Scientist: The target is a type II toxin-antitoxin system RelE/ParE family toxin from Bacteroidota.

Target sequence: MKRYTVVVSQTAERELSKLPARTVERIINVLKSLEQNPRPVSCRKLKGYKNLWRFRIGDYRVIYSIDDIILLVDVREAGHRKDIYNKL

Starting nanobody, numbered sequentially: QVQLVESGGGLVQPGGSLRLSCAASGFTGKGIAMGWYRQAPGKQRELVARFYSGGDTDYADSVKGRFTISGDNAKNTVYLQMNSLKPEDTAVYYCNAWTPLGPDINIYVEYWGQGTQVTVSS

Colleague: All structures and binding effects here are computed predictions, untested by experiment.

Scientist: The first trial is Asn106→Tyr in the binder's CDR3, where the asparagine grazes target Glu35. What is the predicted impact?

Colleague: Predicted binding strength decreases. Tyrosine only brushes target Val6, so its ring seems to add bulk without useful packing. The starting sequence remains the working design.

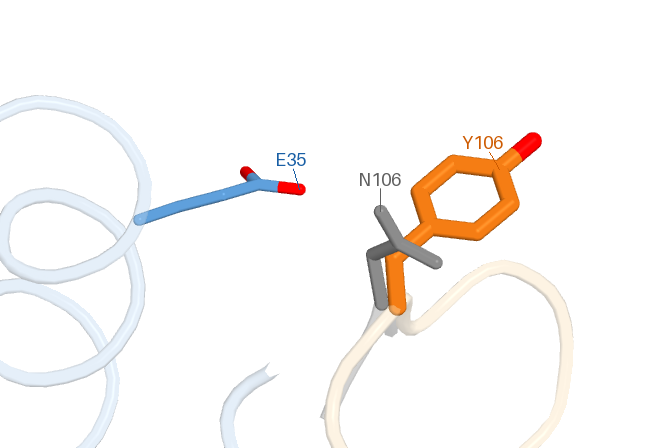
Asn106→Tyr near target Glu35, with the old side chain gray, the new one orange and target residues blue. Dashes in these pictures mark polar contacts in a single prediction; the text goes by what most predictions agree on, which may be fewer bonds.

Scientist: Binder Glu110, in CDR3, rests against target Val7, makes a backbone hydrogen bond with Val8 and lies near the similarly charged Asp74. Does Glu110→Ser give a stronger partner?

Colleague: No, an equivalent one is predicted, so glutamate stays. Serine keeps the backbone bond, and relief from repulsion may offset the lost Val7 packing.

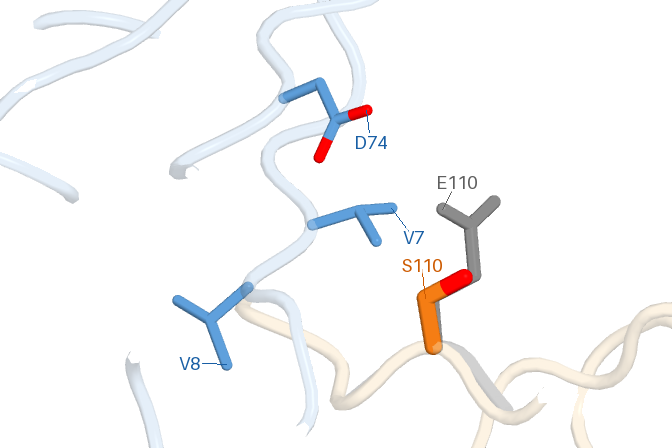
Glu110→Ser with target Val7, Val8 and Asp74.

Scientist: In CDR3, Ile107 nestles against target Val6, Ile28 and Leu31, while Tyr111 touches target Gln10. Is the variant with Ile107→Ala and Tyr111→Leu a stronger binder?

Colleague: No, it's predicted to be far weaker, and no reliable binding arrangement emerges. Alanine probably leaves that hydrophobic patch unfilled, though either mutation could be responsible.

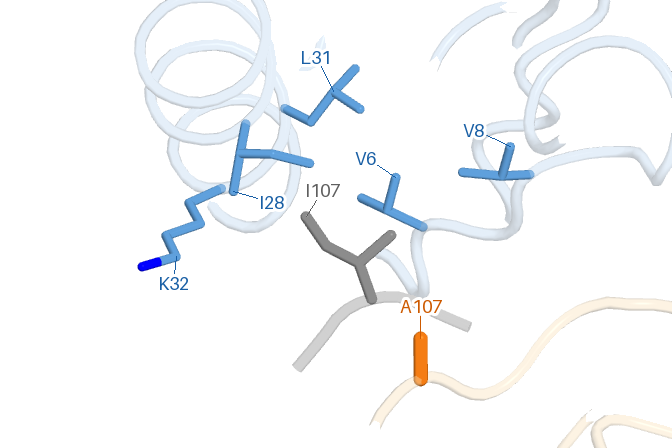
Ile107→Ala, overlaid on the earlier design's pose, with target Val6, Val8, Ile28, Leu31 and Lys32.

Scientist: CDR3's Gly102 has no lasting contact with the target. Is Gly102→Arg bad news for binding?

Colleague: No, good news: predicted binding rises, and this becomes the working design. Arginine forms a salt bridge with target Glu25 and takes over Ile28 from binder Ile107. Its long, positively charged side chain likely suits this helix, which offers an acid beside a hydrophobic residue.

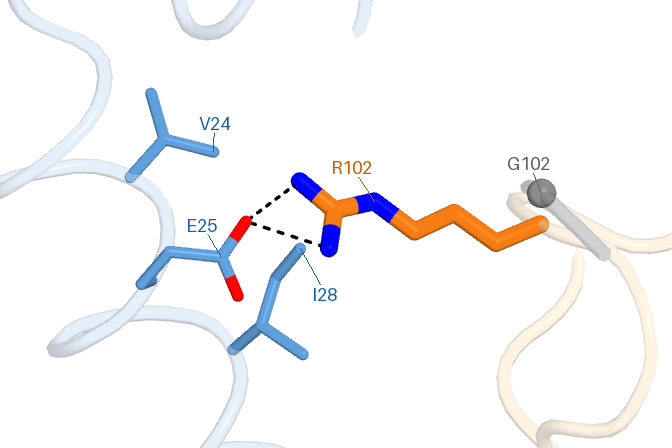
Gly102→Arg with target Val24, Glu25 and Ile28.

Scientist: What is the impact of Arg102→Lys, Asn106→Gly and Tyr108→Ile together? Besides that arginine's contacts, Asn106 skims target Val6 and Glu35, and CDR3's Tyr108 covers target Thr5 while bonding backbone to backbone with Val6 and Val8.

Colleague: Predicted binding strength decreases sharply. Lysine keeps Ile28 but loses the salt bridge, and glycine's contacts stay faint. Isoleucine retains the backbone bonds but trades Thr5 for Val7, while binder Trp98 loses both. Any of these losses could contribute.

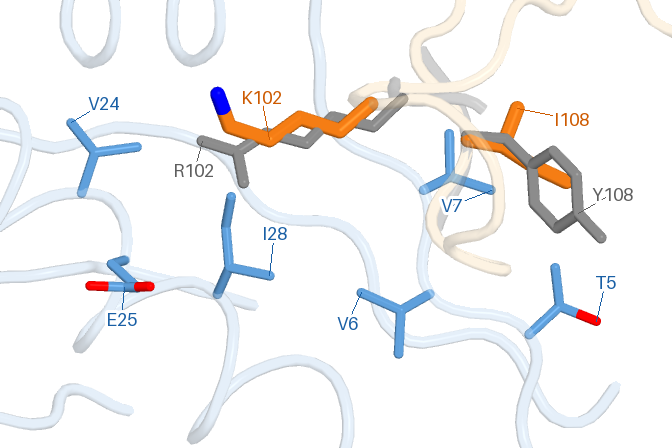
Tyr108→Ile and Arg102→Lys with target Thr5, Val6, Val7, Val24, Glu25 and Ile28.

Scientist: From those same arginine and tyrosine contacts, do Arg102→Gly and Tyr108→Leu give a stronger partner?

Colleague: No, a much weaker one in the predictions. Glycine gives up target Glu25 and Ile28, undoing the earlier gain. Leucine keeps the backbone bonds and shifts from Thr5 to Val7, but its own cost is unclear.

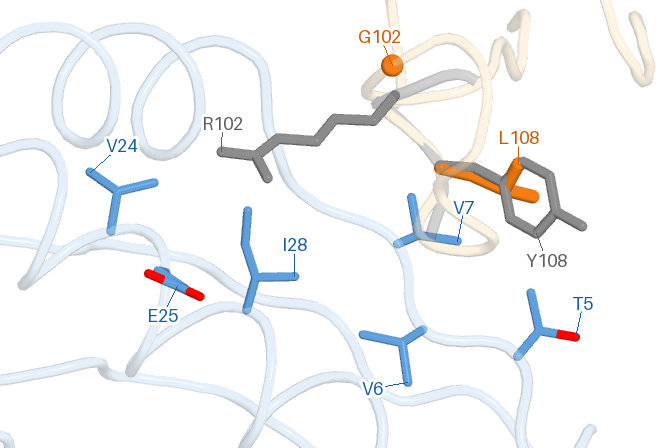
Tyr108→Leu and Arg102→Gly with target Thr5, Val6, Val7, Val24, Glu25 and Ile28.

Scientist: Gly54, in CDR2, has no steady target contact, and CDR3's Ile105 lightly touches target Ile28 and Lys32. Do Gly54→Asp and Ile105→Leu make a stronger binder?

Colleague: Yes, stronger as modelled, and both join the working design. Aspartate makes no stable contact, while leucine settles against Lys32, which binder Ile107 releases. Binder Asn106 gains hydrogen bonds to target Thr5 and the Tyr4 backbone, plus Thr5 packing. The loop may sit better, though neither mutation is tested alone.

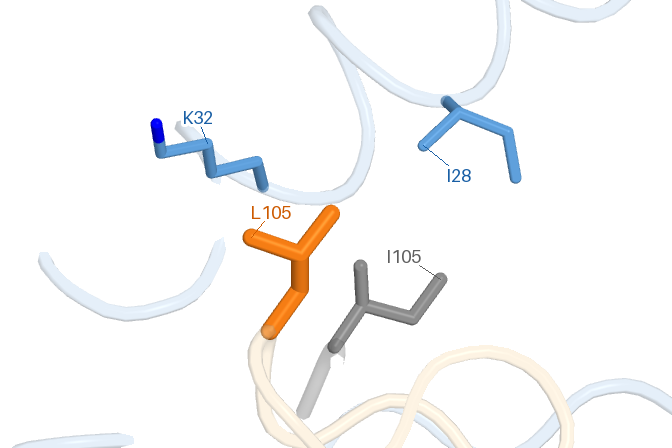
Ile105→Leu with target Ile28 and Lys32.

Scientist: Binder Glu110 still meets target Val7 and Val8, near Asp74. Is Glu110→Ser bad news in this background?

Colleague: Yes, predicted binding suffers. Serine keeps Val7 and the Val8 bond, but binder Asn106 loses its new Tyr4 and Thr5 contacts. A previously neutral mutation may now cost something because there is more along the loop to disturb.

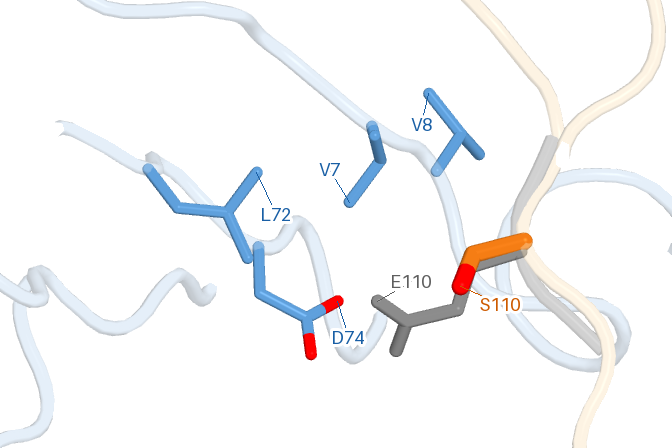
Glu110→Ser with target Val7, Val8, Leu72 and Asp74.

Scientist: What is the impact of pairing Glu110→Ser with Ile107→Val? The isoleucine currently touches target Val6 and Leu31.

Colleague: Predicted binding strength decreases steeply. Valine keeps both contacts and adds Lys32, while serine and Asn106 behave as before. The drop exceeds that of serine alone, suggesting that the smaller valine fills the patch less well.

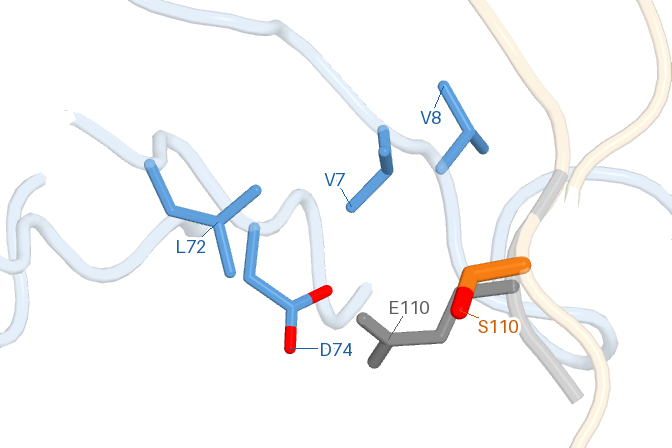
Glu110→Ser with target Val7, Val8, Leu72 and Asp74.

Scientist: Do Asp58→Tyr, Asn106→Thr and Val109→Ile give a stronger partner? CDR2's Asp58 has no regular contact, Asn106 bonds to target Tyr4, Thr5 and Val6, and CDR3's Val109 leans on target Glu13.

Colleague: Yes, a stronger partner is predicted, and all three enter the working design. Tyrosine reaches target Ile70, threonine swaps asparagine's bonds for one to Glu35, and isoleucine stays on Glu13. Binder Leu105, Ile107 and Tyr108 pick up target Ile28, Lys32 and Val7, respectively. Broader packing may explain the shared gain.

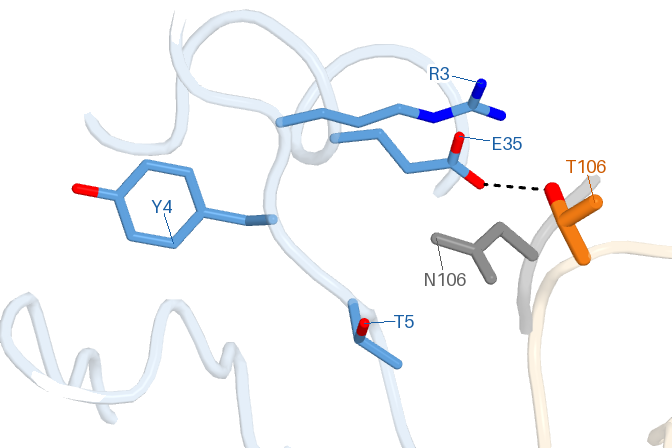
Asn106→Thr with target Arg3, Tyr4, Thr5 and Glu35.

Scientist: Binder Leu105 now lies across target Ile28 and Lys32, and Thr106 bonds to target Glu35. Is the variant with Leu105→Phe and Thr106→Arg stronger?

Colleague: No, it's expected to be far weaker. Phenylalanine keeps both contacts. Arginine gains a Glu35 salt bridge and a Thr5 hydrogen bond but presses against the target's positive Arg3, and binder Tyr108 loses Val7. Repulsion or crowding may outweigh the new bonds.

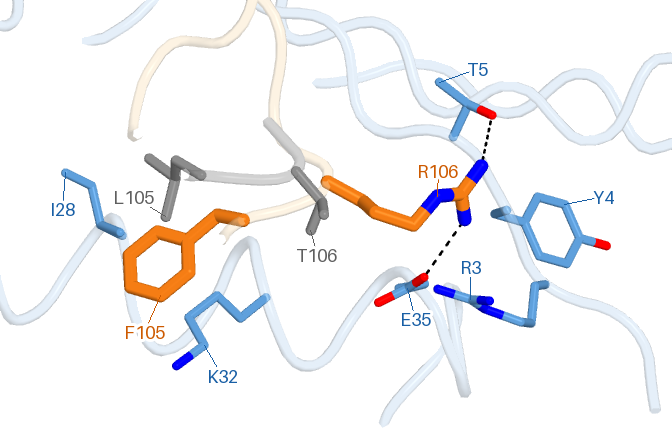
Thr106→Arg and Leu105→Phe with target Arg3, Tyr4, Thr5, Ile28, Lys32 and Glu35.

Scientist: With binder Thr106 on target Glu35 and Ile109 on target Glu13, are Thr106→Phe and Ile109→Leu bad news?

Colleague: Yes, predicted binding suffers badly, and the nanobody docks differently. Phenylalanine lands among target Val8, Glu13, Leu16, Val24, Ile28 and Leu31, while leucine finds no steady contact. The ring may favor that hydrophobic surface at the expense of the original fit.

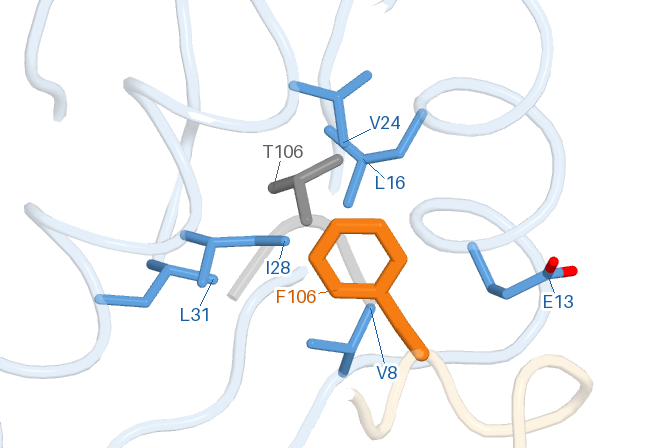
Thr106→Phe, with the old binder overlaid on the new pose, among target Val8, Glu13, Leu16, Val24, Ile28 and Leu31.

Scientist: What is the impact of Tyr58→Leu and Thr106→Ser, whose current residues contact target Ile70 and Glu35, respectively?

Colleague: Predicted binding strength decreases. Serine preserves the Glu35 bond, but leucine loses Ile70 and binder Tyr108 slips off Val7. Reduced packing is a plausible cause.

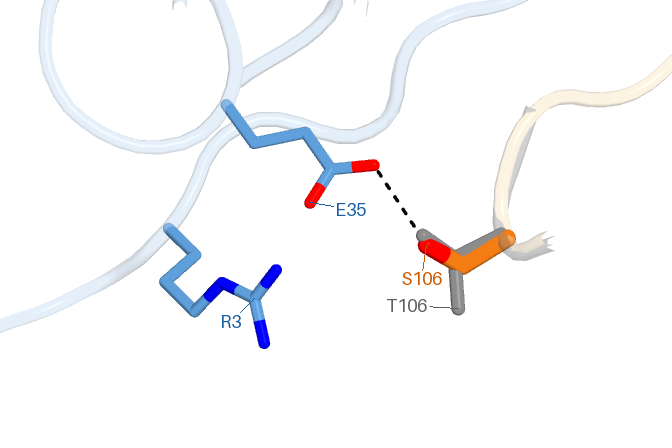
Thr106→Ser with target Arg3 and Glu35.

Scientist: Binder Ile107 sits against target Val6, Leu31 and Lys32. Does Ile107→Asn give a stronger partner?

Colleague: No, a far weaker one is predicted, with no dependable pose. This mutation comes alone, so it singles out the position. A polar amide is probably ill suited to such a hydrophobic patch.

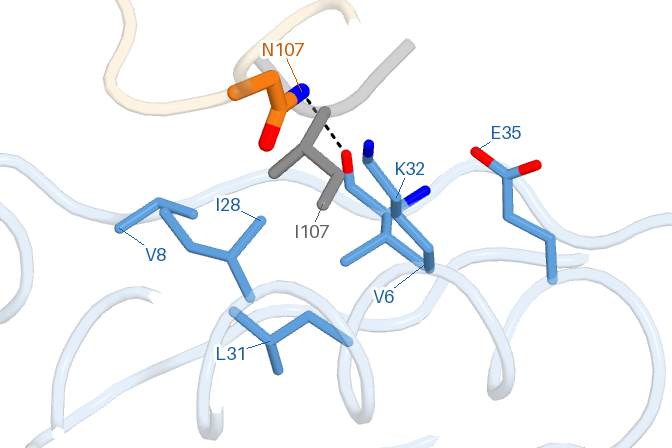
Ile107→Asn with target Val6, Val8, Ile28, Leu31, Lys32 and Glu35.

Scientist: CDR3's Leu101 only brushes target Glu13 and Ile28, while Leu105 rests on Ile28 and Lys32. Do Leu101→Phe and Leu105→Ala make a stronger binder?

Colleague: No, a much weaker one as modelled. Phenylalanine packs against Glu13 and Ile28, but alanine loses hold of the helix and binder Tyr108 loses Val7. The ring either fails to compensate or adds strain itself.

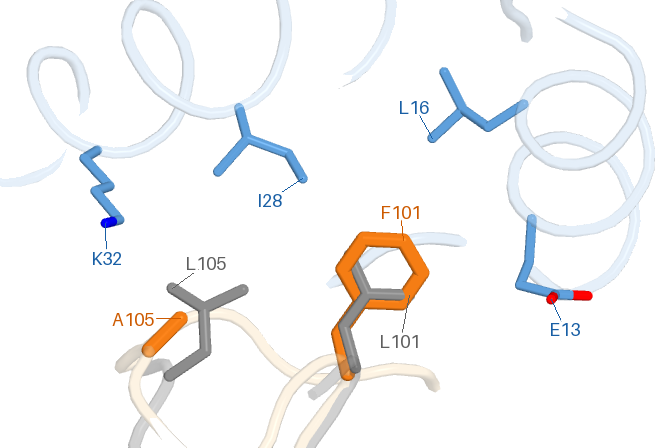
Leu101→Phe and Leu105→Ala with target Glu13, Leu16, Ile28 and Lys32.

Scientist: Neither CDR1's Ile32 nor CDR2's Asp56 consistently touches the target. Are Ile32→Tyr and Asp56→Ser bad news?

Colleague: No, good news: predicted binding rises, and both are kept. Neither new residue makes a steady contact, and binder Tyr108 loses target Val7, so the contacts don't explain the gain.

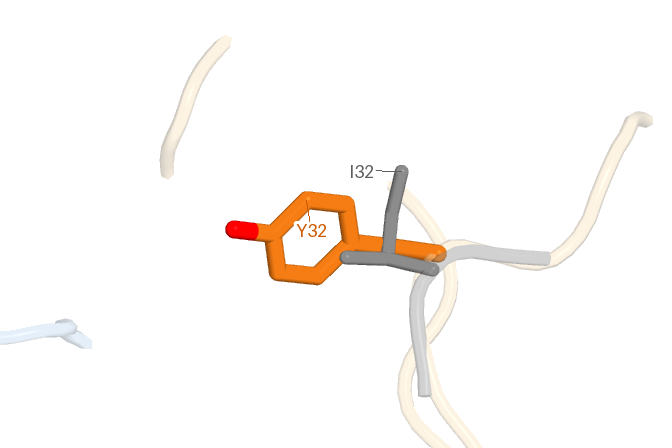
Ile32→Tyr, with no target residue near enough to draw.

Scientist: Which design is best overall?

Colleague: That last one, which has a confidently modelled interface and is predicted to bind far better than the start. It carries Ile32→Tyr, Gly54→Asp, Asp56→Ser, Asp58→Tyr, Gly102→Arg, Ile105→Leu, Asn106→Thr and Val109→Ile.

Final sequence: QVQLVESGGGLVQPGGSLRLSCAASGFTGKGYAMGWYRQAPGKQRELVARFYSDGSTYYADSVKGRFTISGDNAKNTVYLQMNSLKPEDTAVYYCNAWTPLRPDLTIYIEYWGQGTQVTVSS

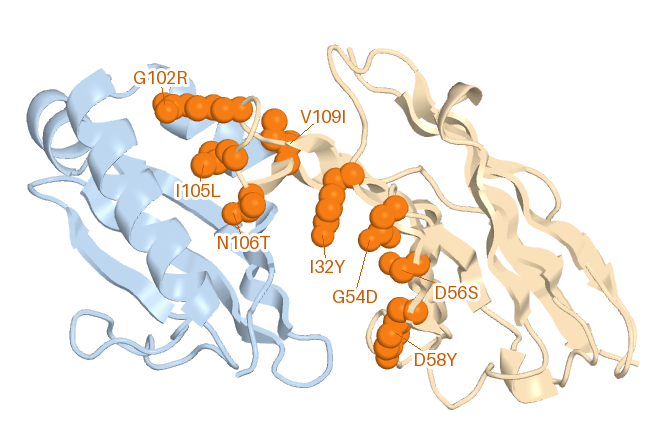
The final complex, with the target pale blue, the binder pale orange and side chains that differ from the start as orange spheres.

Scientist: So what does this target want from a binder?

Colleague: The predictions favor a CDR3 that pairs with a target strand and covers the neighboring helix. Binder Tyr108 and Glu110 supply backbone bonds to target Val6 and Val8, while the aromatic Trp98 covers Thr5, Val7 and Leu72. The clearest side-chain preferences are isoleucine at binder position 107, against target Val6, Leu31 and Lys32, and arginine at 102, reaching Glu25 and Ile28.

The better designs also have a hydrophobic leucine at 105 and a small, polar threonine at 106, bonded to target Glu35. At the edges, binder Ile109 meets target Glu13, Tyr111 meets Gln10, and framework Leu47 makes the final model's Ile70 contact.

The predictions argue against smaller or polar residues at 107, bulky ones at 106, and giving up Arg102. Tyr108 and Leu105 look worth keeping, though their replacements come only alongside other mutations. Glu110 is also favored over serine in the improved loop, despite lying near the target's negative Asp74.